Side-chain replacements in a nanobody against sulfite reductase

Target, sulfite reductase from Desulfovibrionales: MATVEFKGNNFEVDEDGFLQRFEDWNPDWVEFVMESEGIKEMTDEHQKVLDFLQDYYKKNGIAPMVRILSKVTGYKLKHIYELFPSGPGKGACKMAGLPKPTGCV

Starting nanobody, numbered sequentially along its chain: QVQLVETGGGSVQAGDSLTLSCAASERLWWIKIMGWYRQVPGKEREPVAALRTSDGSTNYADSVEGRFTISRDNAKNTMYLRMSSLKPEDTAVYYCAAELRSPRRDPEVYWGQGTQVTVSS

A model of the two together, with the target as the first chain:
Amino acid sequence: MATVEFKGNNFEVDEDGFLQRFEDWNPDWVEFVMESEGIKEMTDEHQKVLDFLQDYYKKNGIAPMVRILSKVTGYKLKHIYELFPSGPGKGACKMAGLPKPTGCV
Amino acid sequence: QVQLVETGGGSVQAGDSLTLSCAASERLWWIKIMGWYRQVPGKEREPVAALRTSDGSTNYADSVEGRFTISRDNAKNTMYLRMSSLKPEDTAVYYCAAELRSPRRDPEVYWGQGTQVTVSS
Repeated sequence: MATVEFKGNNFEVDEDGFLQRFEDWNPDWVEFVMESEGIKEMTDEHQKVLDFLQDYYKKNGIAPMVRILSKVTGYKLKHIYELFPSGPGKGACKMAGLPKPTGCV
Repeated sequence: QVQLVETGGGSVQAGDSLTLSCAASERLWWIKIMGWYRQVPGKEREPVAALRTSDGSTNYADSVEGRFTISRDNAKNTMYLRMSSLKPEDTAVYYCAAELRSPRRDPEVYWGQGTQVTVSS
């Protein structure tokens, strides 16, 4: 287990850098991941993806499949990669504070 | 913790316009839903306008639709309620409210102290 220190927070992460506890998620975590992803601005489209991921996880206890994310947001996978360079898992789900995704692709 | 501070209230004549401001202590993108409510003494606080930050969609109470506009300025961490064609019935204390993005299942909602709007006939 590793700890990330950022803006006075001590985030516990797994070996792939995912947040250990969703309950520790806050805006500073988002900013930390933005730096590693090279994302300079949180746009409405970024927020839409993150909000859906968190709402889905709160309801179902698992991350959504990429096809579900794409269908509900209306964003093709290519556009999700444009928003989150490391993709829907290592990019978007990580930023949303979700565990490493295990769903079907 | 988010602090919200309303300004711009006052006394005006029916038919006038007034714009309320709500300054937030946090960046607006951290707020999932921002809104305005109003309260007449002796009545419950009622929703007036709301804005969802993920897509900019808005909702208005029927009594104000077409007359009031909710908006935001992310650079200033401020949201606004532009009220036009004001009526005496719009007299109330106006509150801004913010629902934060949170890992918790119950929403965290923060309120300002309120600002008085009085519309004379």

All structures and outcomes here are computed predictions, and none comes from a laboratory measurement.

1. W30K+L100R. In the starting binder, W30 of CDR1 rests on target P27, while L100 of CDR3 has no steady partner. The variant comes out ahead in the prediction and becomes the current lead. Both new side chains lie against target P27 and form salt bridges with D28, and K30 also pairs with target E31. Positive charge probably suits this acidic stretch of helix, even though K30 sits near target K7 and binder K32 loses its bridge to target D55.

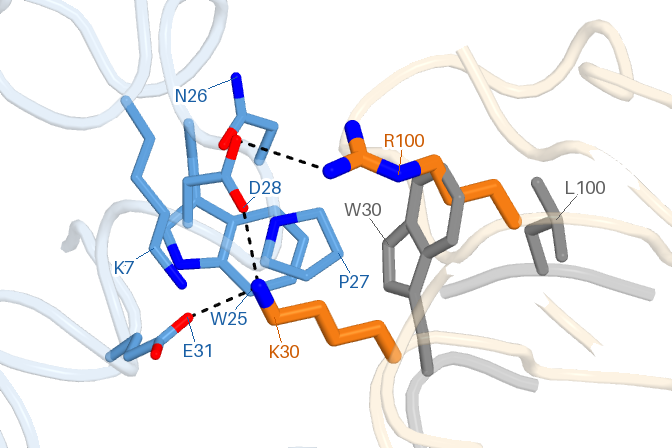
W30K+L100R beside target K7, P27, D28 and E31, with old side chains gray, new ones orange and target residues blue. Only one of the repeated predictions is pictured each time, with dashes for its possible hydrogen bonds; the description keeps to bonds found in a majority of the models.

2. R101K+P103G. Binder R101 lies against target W25 and Q47 and pairs with D51, while binder P103 covers target F22, E23 and W25. This variant scores above the current lead, and both replacements are kept. K101 retains the salt bridge and rests on target W25 and P27, and G103 forms a backbone-to-backbone hydrogen bond with target W25. Glycine, flexible and carrying the amide hydrogen that proline lacks, may help the main chains meet.

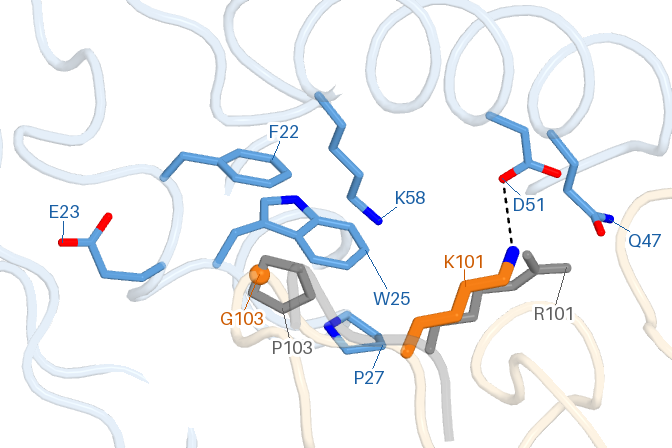
R101K+P103G with target F22, E23, W25, P27, Q47 and D51.

3. K30R+G103R. Binder K30 contacts target P27 and pairs with E31, and binder G103 bonds to the backbone of target W25. The prediction puts the variant far behind. Yet R30 bridges to target D28 and E31, and R103 keeps the backbone bond while covering target F22, E23 and W25. Possible costs are repulsion between R103 and target K58, and binder W29 losing contact with target E31.

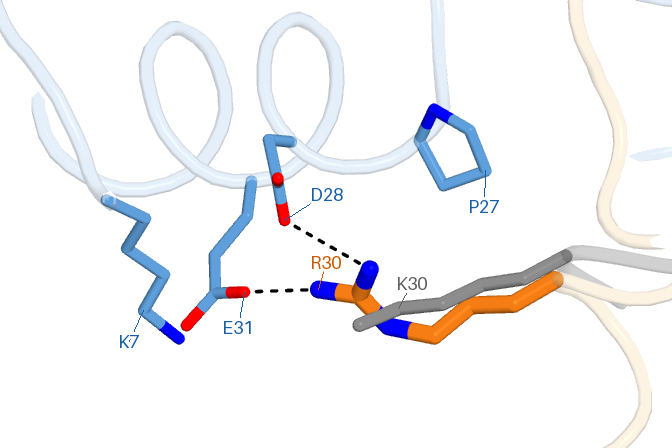
K30R with target K7, P27, D28 and E31.

4. S54D+G103R. S54, in the binder's CDR2, only grazes target D51, and G103 meets the main chain of target W25. The result scores below the current lead. D54 remains marginal, while R103 hydrogen-bonds to target Q54 in place of the backbone bond and again approaches target K58. Binder K101 loses its bridge to target D51, which may outweigh the salt bridges gained elsewhere.

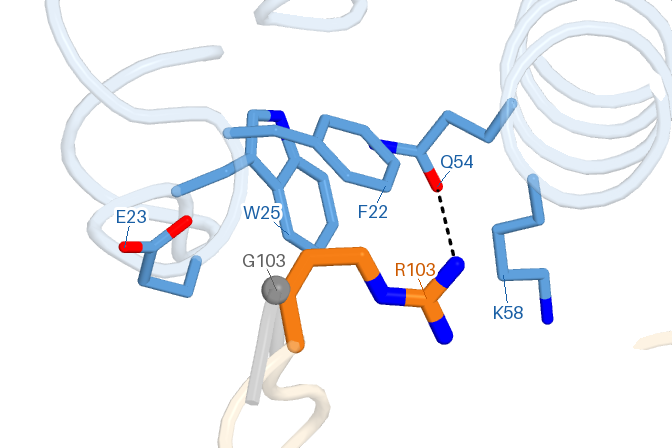
G103R with target F22, E23, W25, Q54 and K58.

5. K30Y+S102M. Binder K30 pairs with target E31, whereas S102 just brushes target W25 and K58. The pair is predicted to diminish binding. Y30 still lies on target P27 and E31 but offers a hydrogen bond instead of a salt bridge, and M102 leans on target N26. The missing charge is a plausible cause, as is the loss of packing by binder W29 and K101.

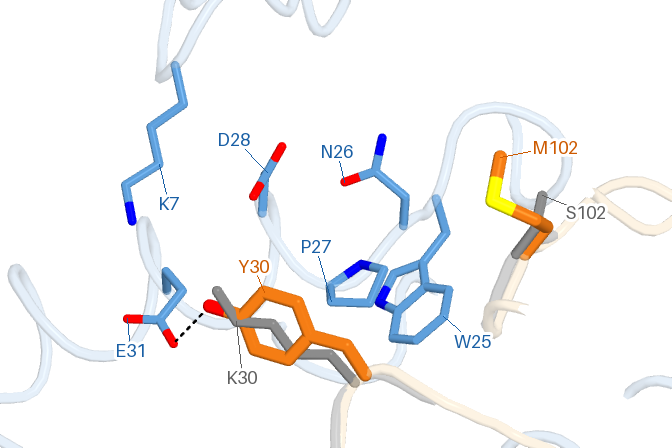
K30Y+S102M among target W25, N26, P27 and E31.

6. S102R+R105P. Binder S102 has only light contact with target W25 and K58, and binder R105 has no lasting contact. Together the replacements are predicted to boost binding, and the variant becomes the current lead. R102 merely skims target W25 and N26, P105 has no steady partner, and binder R104 now settles against target E23. These contacts explain little, though proline may steady the loop in a useful shape.

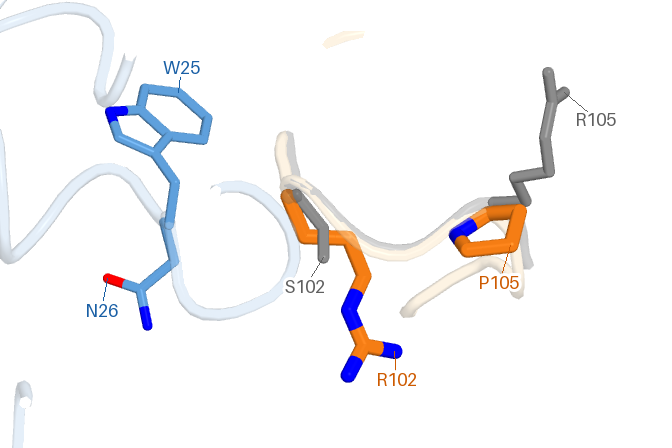
S102R+R105P with target W25 and N26.

7. S54D+K101Y. Binder S54 grazes target D51, and K101 pairs with that same aspartate while resting on target W25 and P27. The variant scores far below the current lead, and the prediction cannot place it reliably. Tyrosine cannot form the salt bridge, and an acid added near target D51 may compound the loss.

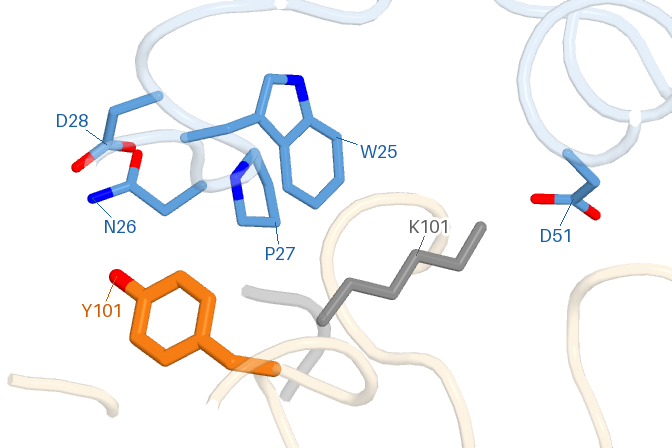
K101Y with target W25, P27 and D51.

8. K101M+R102Y. Binder K101 reaches target W25, P27 and D51, and R102 lightly touches target W25 and N26. Predicted binding is greatly diminished. M101 keeps only the contact with target W25, and Y102 lies against target N26. Methionine resembles lysine in length but has no charge, which suggests that packing alone is insufficient at 101, although the change at 102 may contribute.

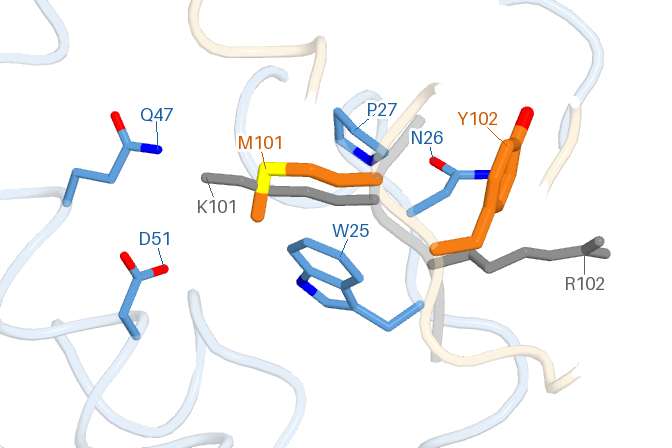
K101M+R102Y beside target W25, N26, P27 and D51.

9. W29N+R104L. Binder W29 nestles among target P27, V30, E31, M42 and Q47, while R104 rests on target E23. This variant falls far behind in the prediction, with no dependable bound arrangement. A small, polar asparagine probably cannot cover the largely nonpolar patch beneath the indole ring, but its effect is not separable from that of R104L.

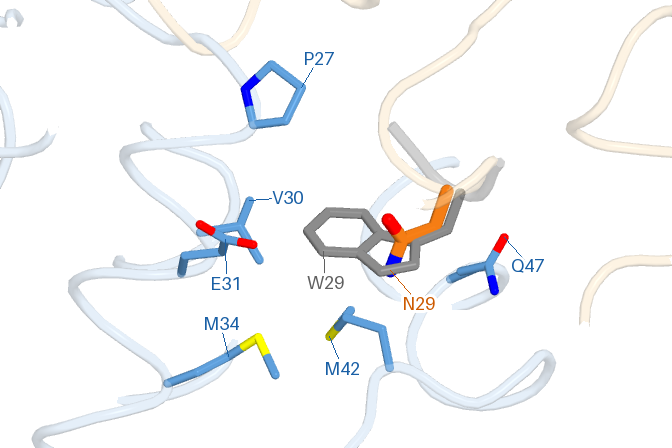
W29N, laid onto the earlier design's pose, with target P27, V30, E31, M34, M42 and Q47.

10. K30V+K101I. These binder lysines form salt bridges with target E31 and D51, respectively. Their replacement leaves the design scoring far below the current lead, and its position on the target is uncertain. Short, branched hydrocarbon side chains offer nothing to a carboxylate, so lost charge pairing is the likely reason.

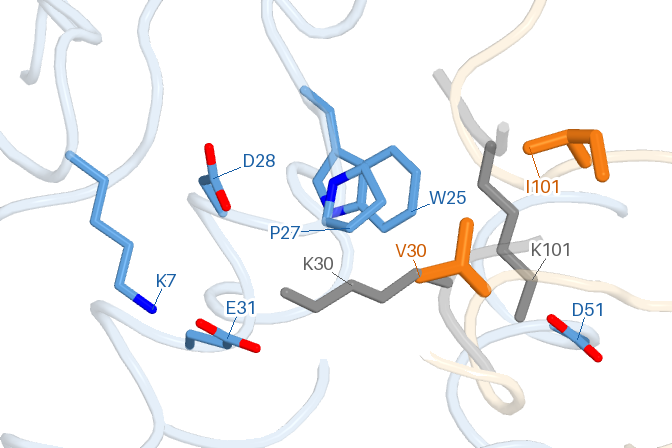
K30V+K101I with target W25, P27, E31 and D51.

11. W29F+R100Q. Binder W29 covers the patch around target V30 and M42, and R100 lies on target P27 and pairs with D28. The prediction ranks the variant far behind and settles on no trustworthy placement. Phenylalanine is aromatic but smaller, and glutamine is polar but neutral, so ring size, charge or both appear to matter.

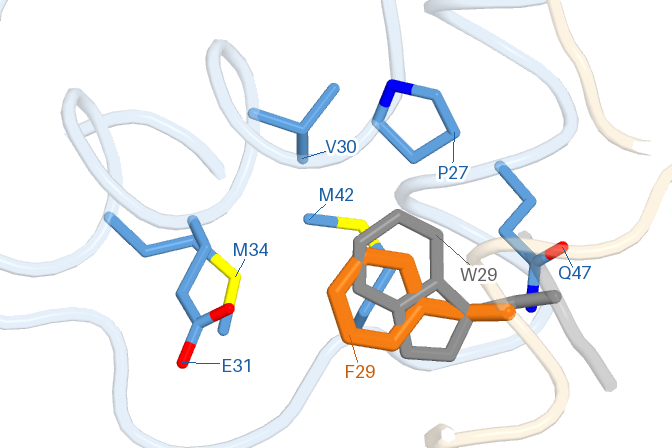
W29F among target P27, V30, E31, M34, M42 and Q47.

12. K30N+R100I. Binder K30 and R100 both touch target P27, pairing with target E31 and D28, respectively. The combination is predicted to diminish binding sharply. No reliable complex emerges, plausibly because the acidic stretch of helix has lost these positive partners.

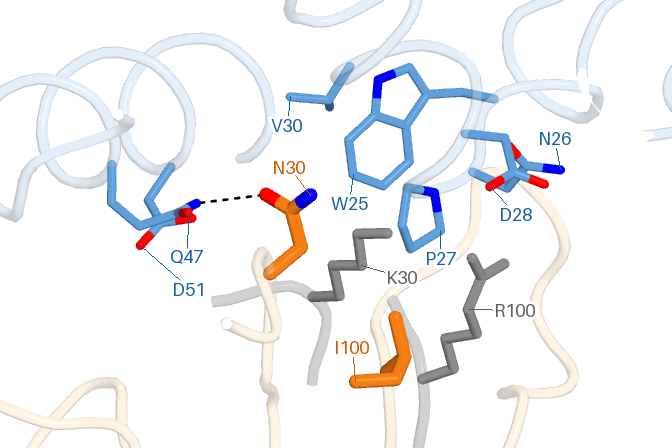
K30N+R100I with target N26, P27, D28 and V30.

13. K101R+R102T. Binder K101 bridges to target D51, and R102 skims target W25 and N26. The variant comes out behind in the prediction. R101 preserves the bridge and adds contact with target Q47, while T102 stays peripheral. Binder W29 loses target Q47 and binder R104 loses target E23, so the bulkier arginine may gain its contact at the tryptophan's expense.

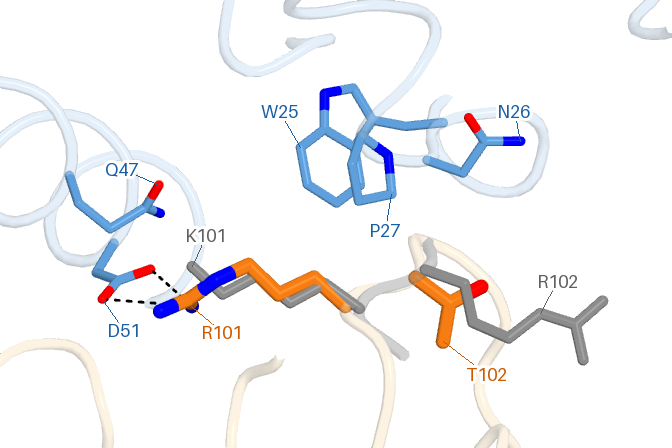
K101R+R102T beside target W25, N26, Q47 and D51.

14. K30S+R100P. Binder K30 pairs with target E31 and R100 with target D28. With serine and proline in their places, the design scores far below the current lead. S30 still touches target P27, but P100 has no steady contact, and neither forms a salt bridge. Lost charge pairing again seems responsible, and proline may also distort CDR3, since binder K101 slips off target P27.

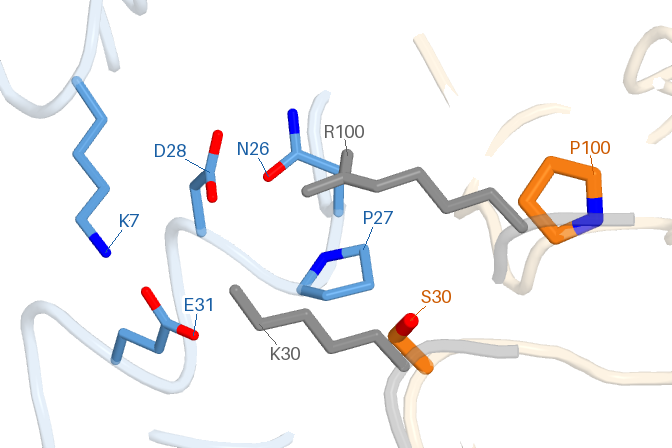
K30S+R100P with target K7, P27, D28 and E31.

15. R102F+R104E. Binder R102 brushes target W25 and N26, and R104 lies against target E23. Modelled binding diminishes steeply, and the binder's placement is too uncertain to read contacts from. A glutamate near target E23 would probably be repelled, and the loop as a whole becomes much less positive.

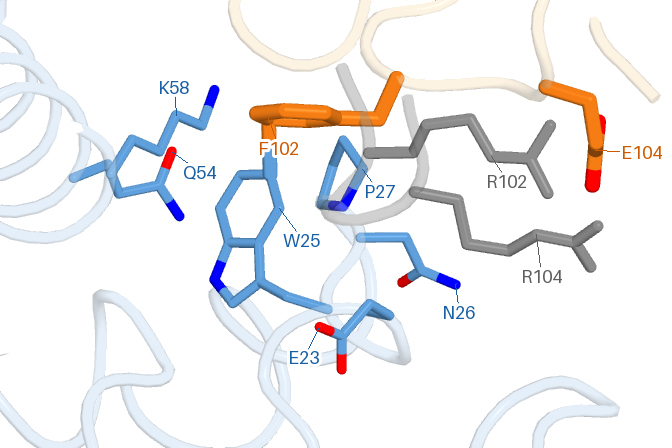
R102F+R104E with target E23, W25, N26 and K58.

16. R100N+G103R. Binder R100 bridges to target D28, and G103 bonds to the backbone of target W25. The variant lands far behind in the prediction, without a credible docked position. Asparagine gives up the ion pair, and arginine at 103 may again meet the like charge of target K58.

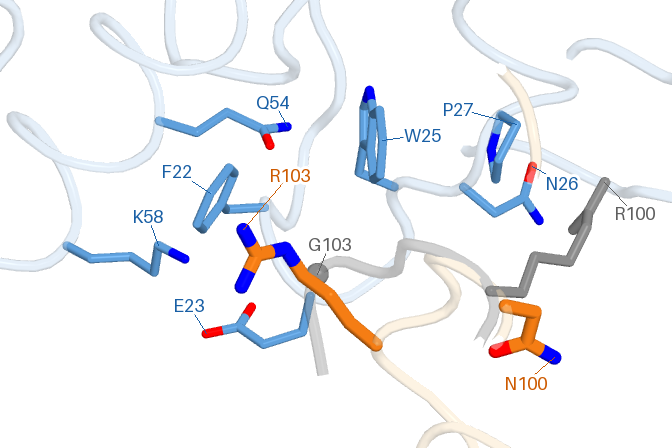
R100N+G103R with target F22, E23, W25, P27 and K58.

17. R102F+G103M. Binder R102 sits at the edge of target W25 and N26, while G103 holds the main chain of target W25. This pair scores far below the current lead. F102 rests on target N26, and M103 spreads over target F22, E23, W25 and Q54. The backbone bond disappears, however, along with the bridge from binder K101 to target D51. Extra packing apparently does not repay these losses, even with a neutral side chain at 103.

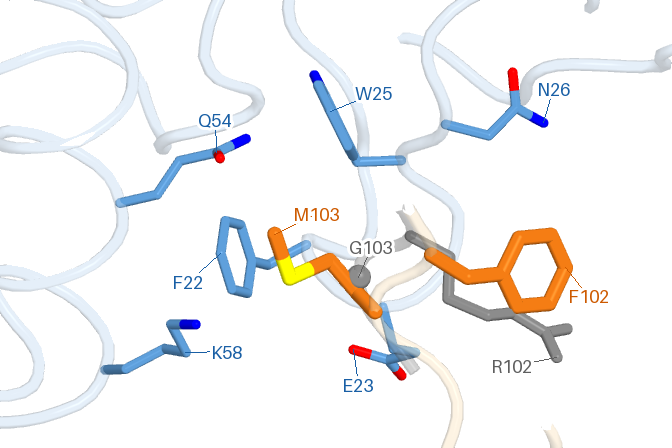
R102F+G103M among target F22, E23, W25, N26 and Q54.

18. K101R+R102G. Binder K101 contacts target W25, P27 and D51, and R102 grazes target W25 and N26. The replacements are predicted to diminish binding greatly. R101 keeps the salt bridge but exchanges target P27 for Q47, which binder W29 again loses. G102 makes only faint contact. The contacts hardly explain so large a drop, though glycine here may loosen the loop.

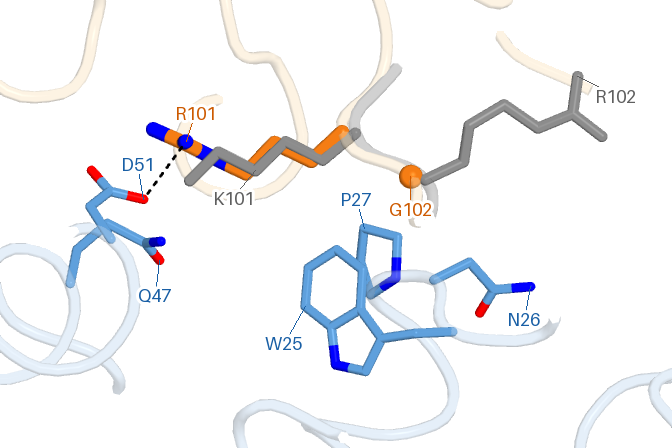
K101R+R102G with target W25, N26, P27, Q47 and D51.

19. S54G+R100S. Binder S54 scarcely reaches target D51, whereas R100 rests on target P27 and pairs with D28. The variant comes out far behind in the prediction. G54 is as marginal as the serine it replaces, and S100 has no steady partner, so the loss of arginine is the likelier cause.

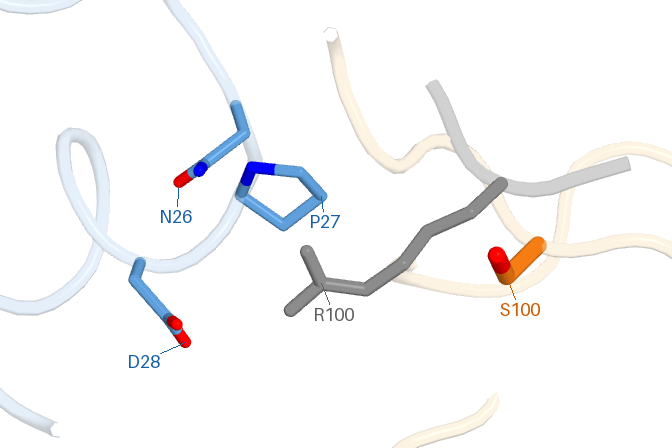
R100S with target N26, P27 and D28.

The best design overall is variant 6, which carries W30K+L100R+R101K+S102R+P103G+R105P. It scores far above the starting nanobody, and its interface is predicted with confidence.

Its sequence: QVQLVETGGGSVQAGDSLTLSCAASERLWKIKIMGWYRQVPGKEREPVAALRTSDGSTNYADSVEGRFTISRDNAKNTMYLRMSSLKPEDTAVYYCAAERKRGRPDPEVYWGQGTQVTVSS

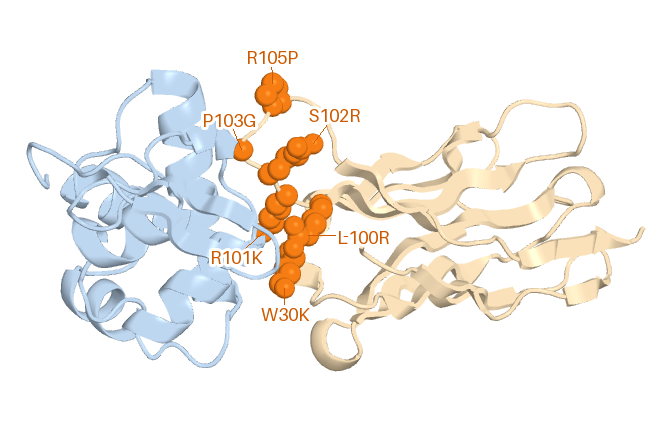
The whole final complex, with the target pale blue, the binder pale orange and side chains that differ from the start as orange spheres.

Against this target, the predictions favor a large aromatic anchor accompanied by positive side chains. Binder W29 covers target P27, V30, E31, M42 and Q47, while binder K30, R100 and K101 pair with target E31, D28 and D51, respectively, and all lie against target P27. Every variant that removes one of these charges falls behind. Lysine appears preferable to arginine at 101, perhaps because it leaves target Q47 to the tryptophan.

Further along the binder's CDR3, the predictions favor glycine at 103, bonded to the backbone of target W25, and arginine at 104, resting on target E23. Binder R102 and P105 are favored together, although they make little direct contact. Because all replacements come in pairs, each single-position preference is an inference. The changes to avoid, as modelled, are a smaller residue at 29, neutral residues at 30, 100 or 101, a bulky side chain at 103, and acids at 54 or 104, close to the target's own carboxylates.